# Stepwise replacements in an antibody Fv against a putative membrane protein

The target is a putative membrane protein from Alphaproteobacteria, possibly a single domain of it.

Target sequence: MAKSDKQFLSDAIKGDNAEITLGQLAAEKGGSDVVRSFGQTLVTGHRKAKDEATTLAADLEVNVSEGIAGDAQQELEKLQHLAGSEFDKEFVSFMVTDHEKAISEFKEKAGEGNRQVPELAAKTLPTLQKHLELAQSLSGR

Starting Fv, with heavy (H:) and light (L:) chains each numbered sequentially: VH: EVQLLESGGGLVQPGGSLRLSCAASGFTLEDSGMSWVRQAPGKGLEWVSAILGGIDTTYYADSVKGRFTISRDNSKNTLYLQMNSLRAEDTAVYYCAKGFFQLEYWGQGTLVTVSS VL: DIQMTQSPSSLSASVGDRVTITCRASQSIGSNLNWYQQKPGKAPKLLIYAASSLQSGVPSRFSGSGSGTDFTLTISSLQPEDFATYYCQQWDFNYGSTFGQGTKVEIK

Here is the predicted structure of the unmutated complex.
Amino acid sequence: MAKSDKQFLSDAIKGDNAEITLGQLAAEKGGSDVVRSFGQTLVTGHRKAKDEATTLAADLEVNVSEGIAGDAQQELEKLQHLAGSEFDKEFVSFMVTDHEKAISEFKEKAGEGNRQVPELAAKTLPTLQKHLELAQSLSGR
Amino acid sequence: EVQLLESGGGLVQPGGSLRLSCAASGFTLEDSGMSWVRQAPGKGLEWVSAILGGIDTTYYADSVKGRFTISRDNSKNTLYLQMNSLRAEDTAVYYCAKGFFQLEYWGQGTLVTVSS
Amino acid sequence: DIQMTQSPSSLSASVGDRVTITCRASQSIGSNLNWYQQKPGKAPKLLIYAASSLQSGVPSRFSGSGSGTDFTLTISSLQPEDFATYYCQQWDFNYGSTFGQGTKVEIK
Repeated sequence: MAKSDKQFLSDAIKGDNAEITLGQLAAEKGGSDVVRSFGQTLVTGHRKAKDEATTLAADLEVNVSEGIAGDAQQELEKLQHLAGSEFDKEFVSFMVTDHEKAISEFKEKAGEGNRQVPELAAKTLPTLQKHLELAQSLSGR
Repeated sequence: EVQLLESGGGLVQPGGSLRLSCAASGFTLEDSGMSWVRQAPGKGLEWVSAILGGIDTTYYADSVKGRFTISRDNSKNTLYLQMNSLRAEDTAVYYCAKGFFQLEYWGQGTLVTVSS
Repeated sequence: DIQMTQSPSSLSASVGDRVTITCRASQSIGSNLNWYQQKPGKAPKLLIYAASSLQSGVPSRFSGSGSGTDFTLTISSLQPEDFATYYCQQWDFNYGSTFGQGTKVEIK
């Protein structure tokens, strides 16, 4: 079943909260300069995406949460016990899978047509695709 | 270049209030974790508070919970620490630092003295 | 909260000495430990993050080791500019952060 616009916005904002939180951990704790830089890119990109989604949620009277999803919480707990290349490998692997899932969900919503939430989903896709390409470029064999 | 400049310290009576400011330059404060750390005269470092970058999640040491509030004004690229119900044991130099998990850049500190 | 205990609280050493400072956490913190150097009248300076990663611009004579509850800062050959107070800091996403009480390294 397709998500309602309200549920999609709520989930998108939780996803952005998760990406910002994990991105900040990588920006500070990442084992290499490129992973730390990627972490910072995620913080900035997902904050901007969150700002846009939150503005639309306010217009549609959707309450928003500062919480993060349970799988992101589990990843945060795992990452805080890793360092160096082990941190980097786990972080990048998670970001590939996570952005692949997000892109699929945003494409589905964008395909629903001429409403504000589908249009926001379509507008957000290029950023998610850029993040996926960055994560894939950092993925080791 | 990253620079942090604290201000707003001074002498205040117990039970009083004070707001510290930390003007940031060389980075976007909104997207960076930020922390406050204090040091009582002749004593060690004590972490006080932190805020995540990109979202408004905040953390406080037990000694200041309910009395202190960390916040930021992104239009001014400035971090704040609102200190209420001040006590003598809050007397310290207060540092602002860039970072949430690791404190990479520090300001010069501002002295807060809580005395009758 | 998580308490951090540093040892020793102070030490005297000569230029060229190997110096070892330890830090113990009251519960496991994985690798979430940083080391800082502070000189009188100055703000602290980050030396080591994630237990063993050397901060950019910090001389290679500094190294960190340990995980879980027991951590060590080593200065392989003490230099005149290394006389300072050293602090460990843990962080935990759920509890926040705490510092050890500090270790003062003095000239012998």

All structures and outcomes described here are model predictions, not experimental results.

## Step 1: H:G99I

H:G99, in CDR-H3, only grazes target E28 (target residues carry no prefix). With isoleucine there, the modelled interface deteriorates sharply against the parent, the best design so far, which here is the starting Fv.

The model cannot place the variant reliably. A branched side chain may crowd the loop or distort a backbone shape that glycine allows.

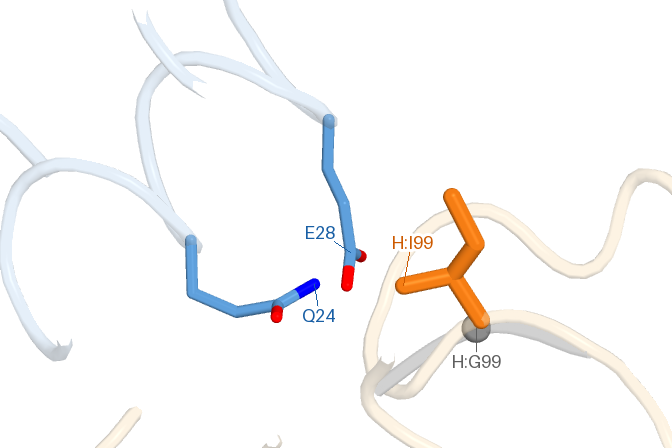
H:G99I near Q24 and E28, with the old side chain gray, the new one orange and target residues blue. Throughout, dashed lines are the polar contacts of just the one model drawn; the discussion ignores those that don't recur across predictions.

## Step 2: H:E30L + H:G53S + L:Y49K + L:D92T

H:E30 forms a salt bridge with R47, and the H:G53 backbone hydrogen-bonds to Q24. Framework residue L:Y49 hydrogen-bonds to R36, while L:D92 brushes Q80. The combination is strongly disfavored by the calculation.

No dependable binding arrangement emerges. Leucine cannot keep the salt bridge, and lysine could repel R36, but this step cannot single out a cause.

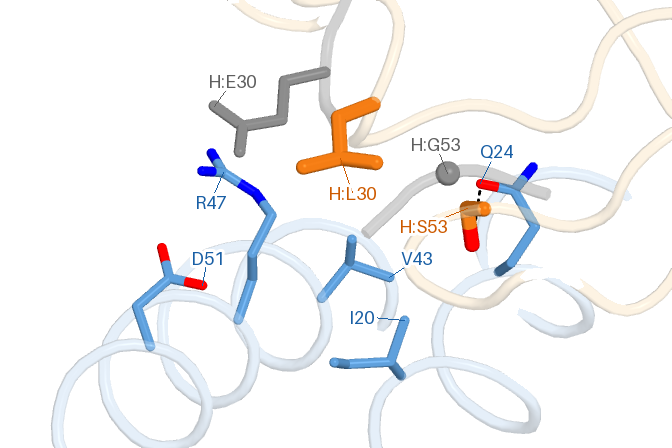
H:G53S and H:E30L with I20, Q24, V43, R47 and D51.

## Step 3: H:D31Y + H:F100N + L:N32Q + L:A50D

H:D31 pairs with R47, hydrogen-bonds to T44 and, through its backbone, to Q40, and rests against V43. The H:F100 backbone bonds to E28. L:N32 hydrogen-bonds to K29 and touches Q80, and L:A50 lies against K29. Replacing all four is predicted to impair binding severely.

The variant's placement is uncertain. Losing the aspartate's polar network is one plausible reason, though any of the replacements could contribute.

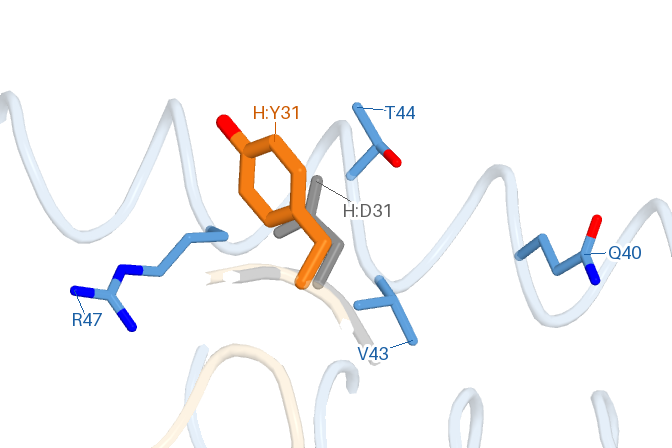
H:D31Y with Q40, V43, T44 and R47.

## Step 4: H:E30R

H:E30, in CDR-H1, pairs with R47 but also sits near the like-charged D51. When its charge is reversed, the modelled interface improves, and this variant becomes the parent.

H:R30 forms a salt bridge with D51 and still lies along R47, despite their shared positive charge. The trade probably pays because H:D31 already gives R47 an acidic partner, so each of these target charges is now matched.

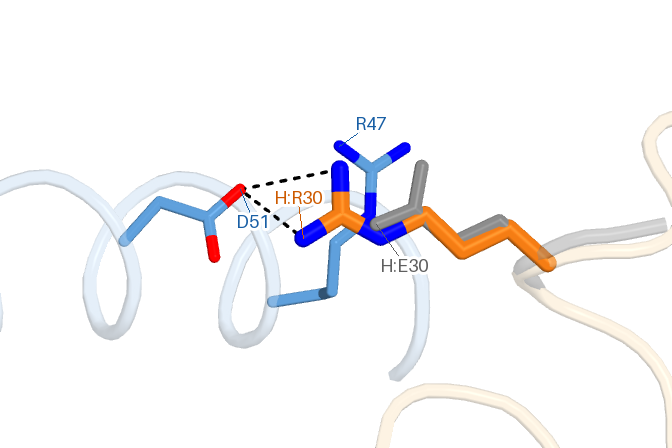
H:E30R with R47 and D51.

## Step 5: H:L52Q

H:L52, in CDR-H2, makes only glancing contact with T21 and Q24. The glutamine variant is predicted to bind more tightly and is carried forward.

H:Q52 touches the same residues just as lightly, and a backbone hydrogen bond from H:G33 to Q24 disappears. An amide may suit these polar neighbors, but the contacts do not explain the gain.

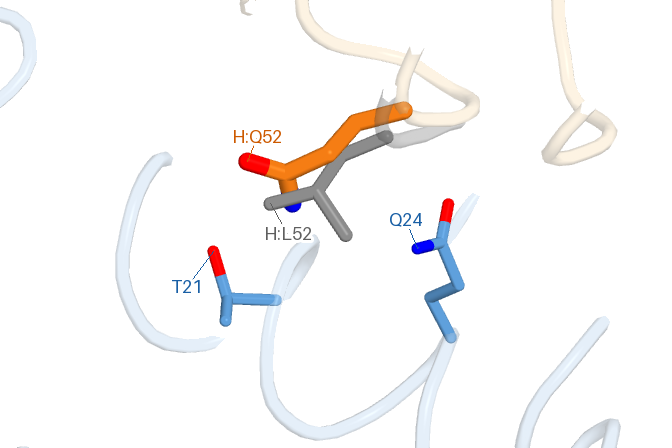
H:L52Q with T21 and Q24.

## Step 6: L:F93K

The ring of L:F93, in CDR-L3, rests on T21 and L76. Lysine is heavily disfavored by the calculation, so phenylalanine stays.

The model finds no convincing complex. The likely reason is that a flexible, charged side chain cannot replace a broad nonpolar ring against leucine and the threonine methyl group.

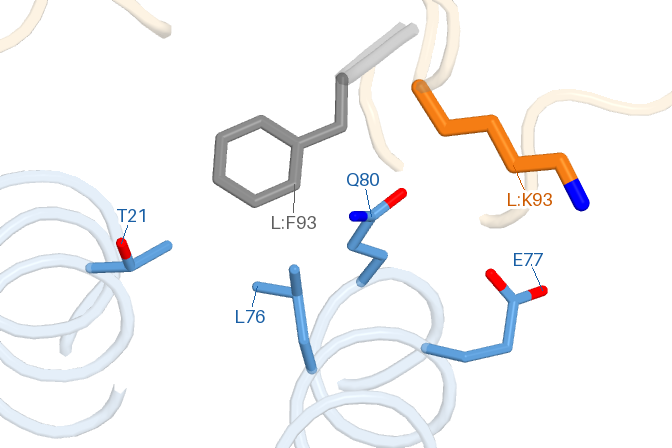
L:F93K overlaid on the parent's pose, with T21, L76, E77 and Q80.

## Step 7: H:G54D

H:G54, in CDR-H2, skims I20, V43 and R47. Aspartate here is predicted to impair binding greatly.

The variant has no reliable position on the target. An acid near R47 might look attractive, but it would also bring bulk and charge toward nonpolar I20 and V43. The loop may need glycine's flexibility as well.

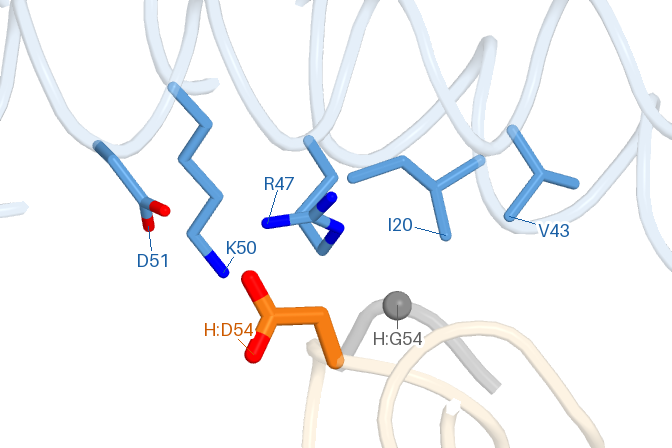
H:G54D with I20, V43, R47, K50 and D51.

## Step 8: H:Q102N

H:Q102, in CDR-H3, leans on E28 and hydrogen-bonds to it through its own backbone. Shortening it to asparagine leaves the modelled interface about as good as before, and the parent is kept.

H:N102 preserves those contacts and adds a hydrogen bond to the E28 backbone, while H:D31 loses its packing with V43. These small changes may offset each other.

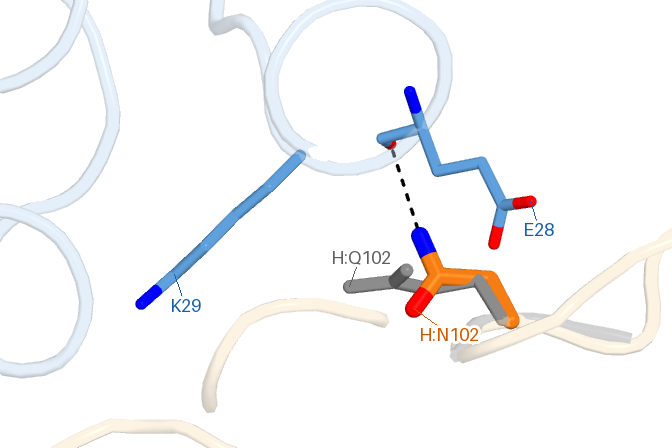
H:Q102N with E28 and K29.

## Step 9: H:D31K + H:I55H + L:W91G + L:F93Y

H:D31 engages Q40, V43, T44 and R47, and H:I55 sits against N17 and I20. L:W91 covers L25, and L:F93 covers T21 and L76. This variant is predicted to bind far more weakly.

Its arrangement on the target is unresolved. Lysine would face R47 with a like charge, and glycine removes the ring over L25. Either could be costly, and the histidine and tyrosine cannot be judged separately.

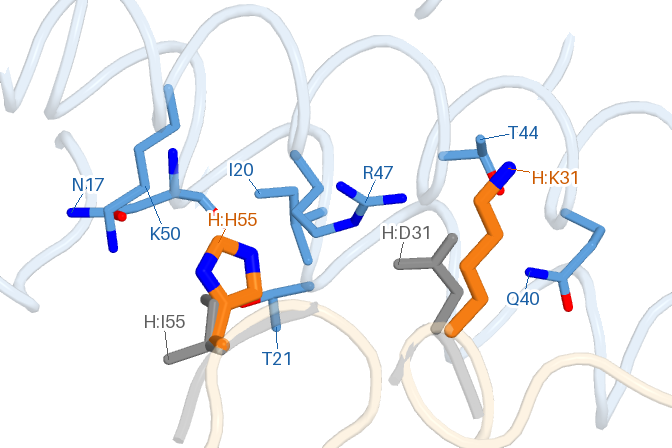
H:I55H and H:D31K overlaid on the parent's pose, with N17, I20, T21, Q40, T44 and R47.

## Step 10: H:Q52I + H:F100L + H:Q102K + L:W91F

H:Q52 lightly touches T21 and Q24. H:F100 lies against Q24, H:Q102 against E28, and both bond to E28 through their backbones. L:W91 rests on L25. The calculation rates the combination about level with the parent, which remains in place.

H:L100 and H:K102 keep the backbone bonds, and H:K102 adds one to the E28 backbone. Position 100 no longer packs against Q24, H:I52 only grazes T21, and L:F91 leaves L25 and just reaches Q80. Elsewhere, H:G33 regains its bond to Q24, while the H:D31 bond to Q40 and the L:S31 bond to K29 are lost. The tolerance in CDR-H3 probably reflects its reliance on backbone atoms, although gains and losses could be cancelling.

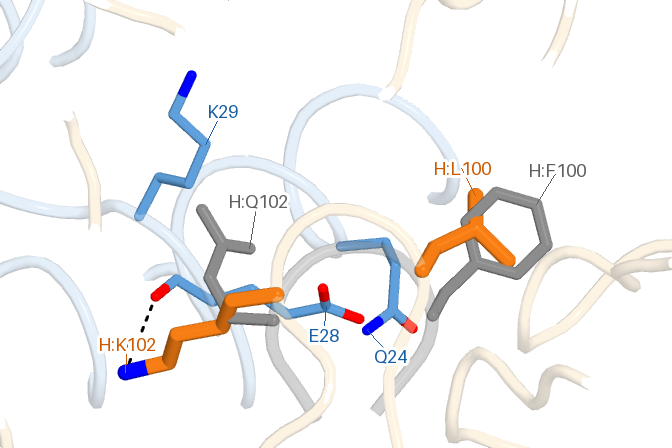
H:Q102K and H:F100L with Q24, E28 and K29.

## Step 11: H:D31N

H:D31 combines its R47 salt bridge with hydrogen bonds to Q40 and T44. With asparagine, the modelled interface deteriorates drastically.

No trustworthy complex results. Asparagine has nearly the same size and can still hydrogen-bond, so the missing negative charge is the likeliest cause. That also fits the tyrosine and lysine variants in steps 3 and 9.

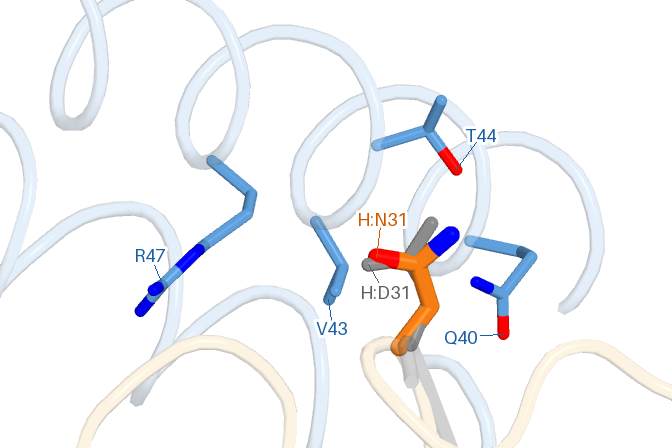
H:D31N with Q40, V43, T44 and R47.

## Step 12: L:D92L

L:D92, in CDR-L3, has no consistent target contact in this parent. Leucine makes little difference to predicted binding and is not adopted at this step.

L:L92 just reaches Q80, and both L:N32 and the L:F93 backbone gain hydrogen bonds to that residue. The position seems peripheral enough to accept either an acid or a nonpolar side chain.

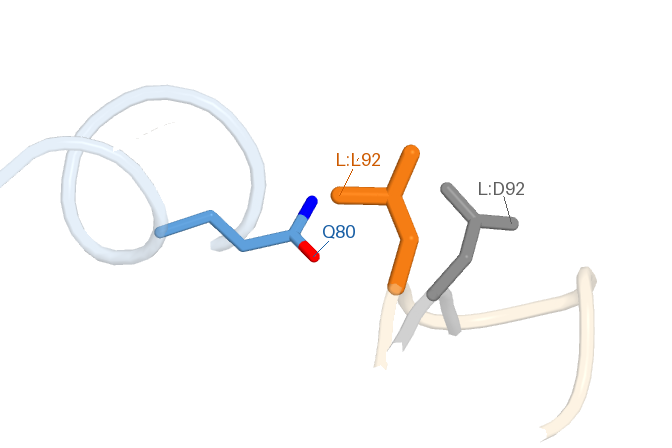
L:D92L with Q80.

## Step 13: H:T57Y + H:F101L + H:Q102N + L:D92L

H:T57 and L:D92 make no lasting contact with the target. H:F101 spreads over Q24, L25 and E28, H:Q102 leans on E28, and both bond to E28 through their backbones. Together the replacements are predicted to improve binding, giving a new parent.

H:Y57 lightly touches N17, T21, E66 and G67. H:L101 keeps the E28 contacts but withdraws from Q24 and L25, which L:F93 now covers. H:N102 and L:N32 gain bonds to the backbones of E28 and Q80, respectively, while L:S31 loses its bonds to Q80 and L82.

H:Q102N and L:D92L were each neutral alone, so the benefit may come from the tyrosine's reach, the repacking around H:L101, or the combination.

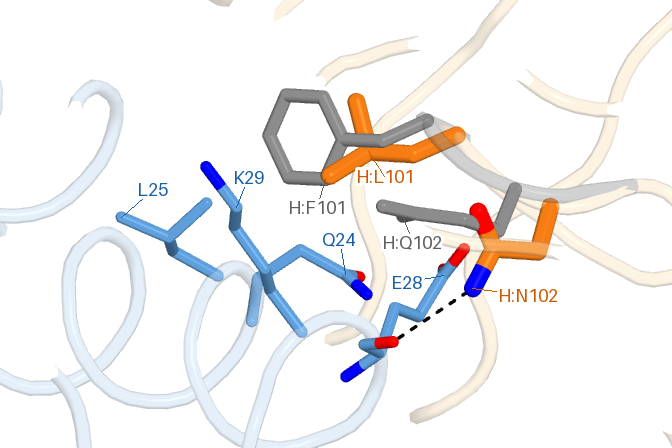
H:F101L and H:Q102N with Q24, L25, E28 and K29.

## Step 14: H:G53S

H:G53, in CDR-H2, hydrogen-bonds to Q24 through its backbone. Serine is strongly disfavored by the calculation.

The model no longer settles on a credible complex. Serine has the same backbone bonding groups, so the problem is probably lack of room or a conformation that needs glycine. This replacement may also have contributed to the result in step 2.

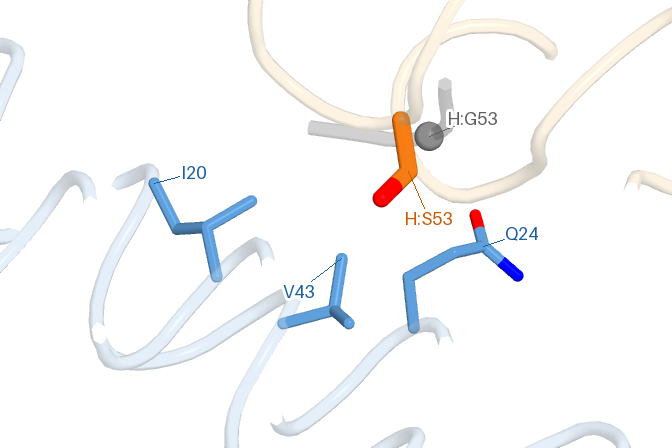
H:G53S overlaid on the parent's pose, with I20, Q24 and V43.

## Step 15: H:R30Y + H:G53T + H:I55E + H:L101W

H:R30 pairs with D51, H:G53 bonds to Q24, H:I55 lies against N17 and I20, and H:L101 contacts E28. The variant is predicted to bind much more weakly, and the parent stands.

Its placement is again unreliable. Given step 14, threonine at position 53 might be enough to account for this. Losing the D51 salt bridge, putting an acid beside I20 or enlarging position 101 could add to the cost.

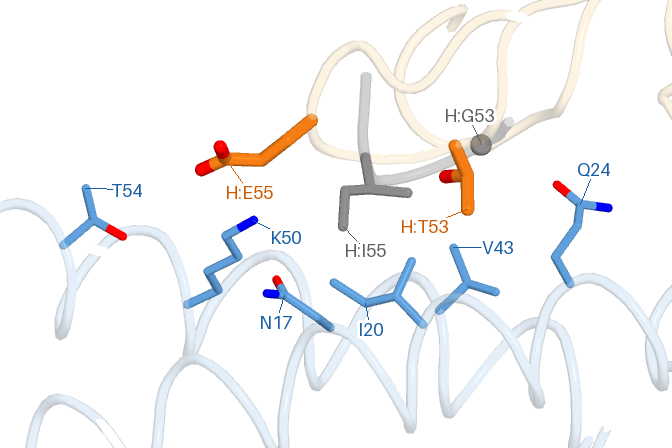
H:G53T and H:I55E overlaid on the parent's pose, with N17, I20, Q24 and V43.

## The final design

The best design comes from step 13 and carries H:E30R + H:L52Q + H:T57Y + H:F101L + H:Q102N + L:D92L. It is predicted to bind far more tightly than the starting Fv, with a confidently modelled interface in which H:Q52 hydrogen-bonds to T21.

Final sequence: VH: EVQLLESGGGLVQPGGSLRLSCAASGFTLRDSGMSWVRQAPGKGLEWVSAIQGGIDYTYYADSVKGRFTISRDNSKNTLYLQMNSLRAEDTAVYYCAKGFLNLEYWGQGTLVTVSS VL: DIQMTQSPSSLSASVGDRVTITCRASQSIGSNLNWYQQKPGKAPKLLIYAASSLQSGVPSRFSGSGSGTDFTLTISSLQPEDFATYYCQQWLFNYGSTFGQGTKVEIK

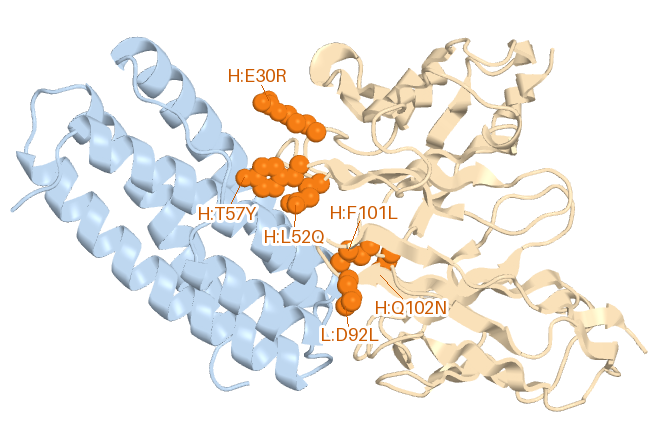
The final complex, with the target pale blue, the binder pale orange and side chains that differ from the start as orange spheres.

## What this target wants from a binder

On this mostly helical surface, the predictions favor matched charges in CDR-H1: aspartate at H:31 for R47 and arginine at H:30 for D51. They also favor glycine at H:53, H:54 and H:99, where the loops approach the target and every replacement tried is strongly disfavored.

E28 is held largely by the backbone of H:100 to H:102, whose side chains have some latitude. Glutamine is favored over leucine at H:52, beside T21 and Q24.

The main nonpolar contact is the L:F93 ring across T21, Q24, L25 and L76, supported by L:W91 on L25 and K29 and by H:I55 on I20. L:N32 and L:Y49 supply hydrogen bonds to K29 and R36. These supporting positions were changed only in combinations, so their needs are less certain.

Above all, the predictions argue against removing the charge at H:31, putting a charged side chain in place of L:F93, or adding side chains at those three glycines.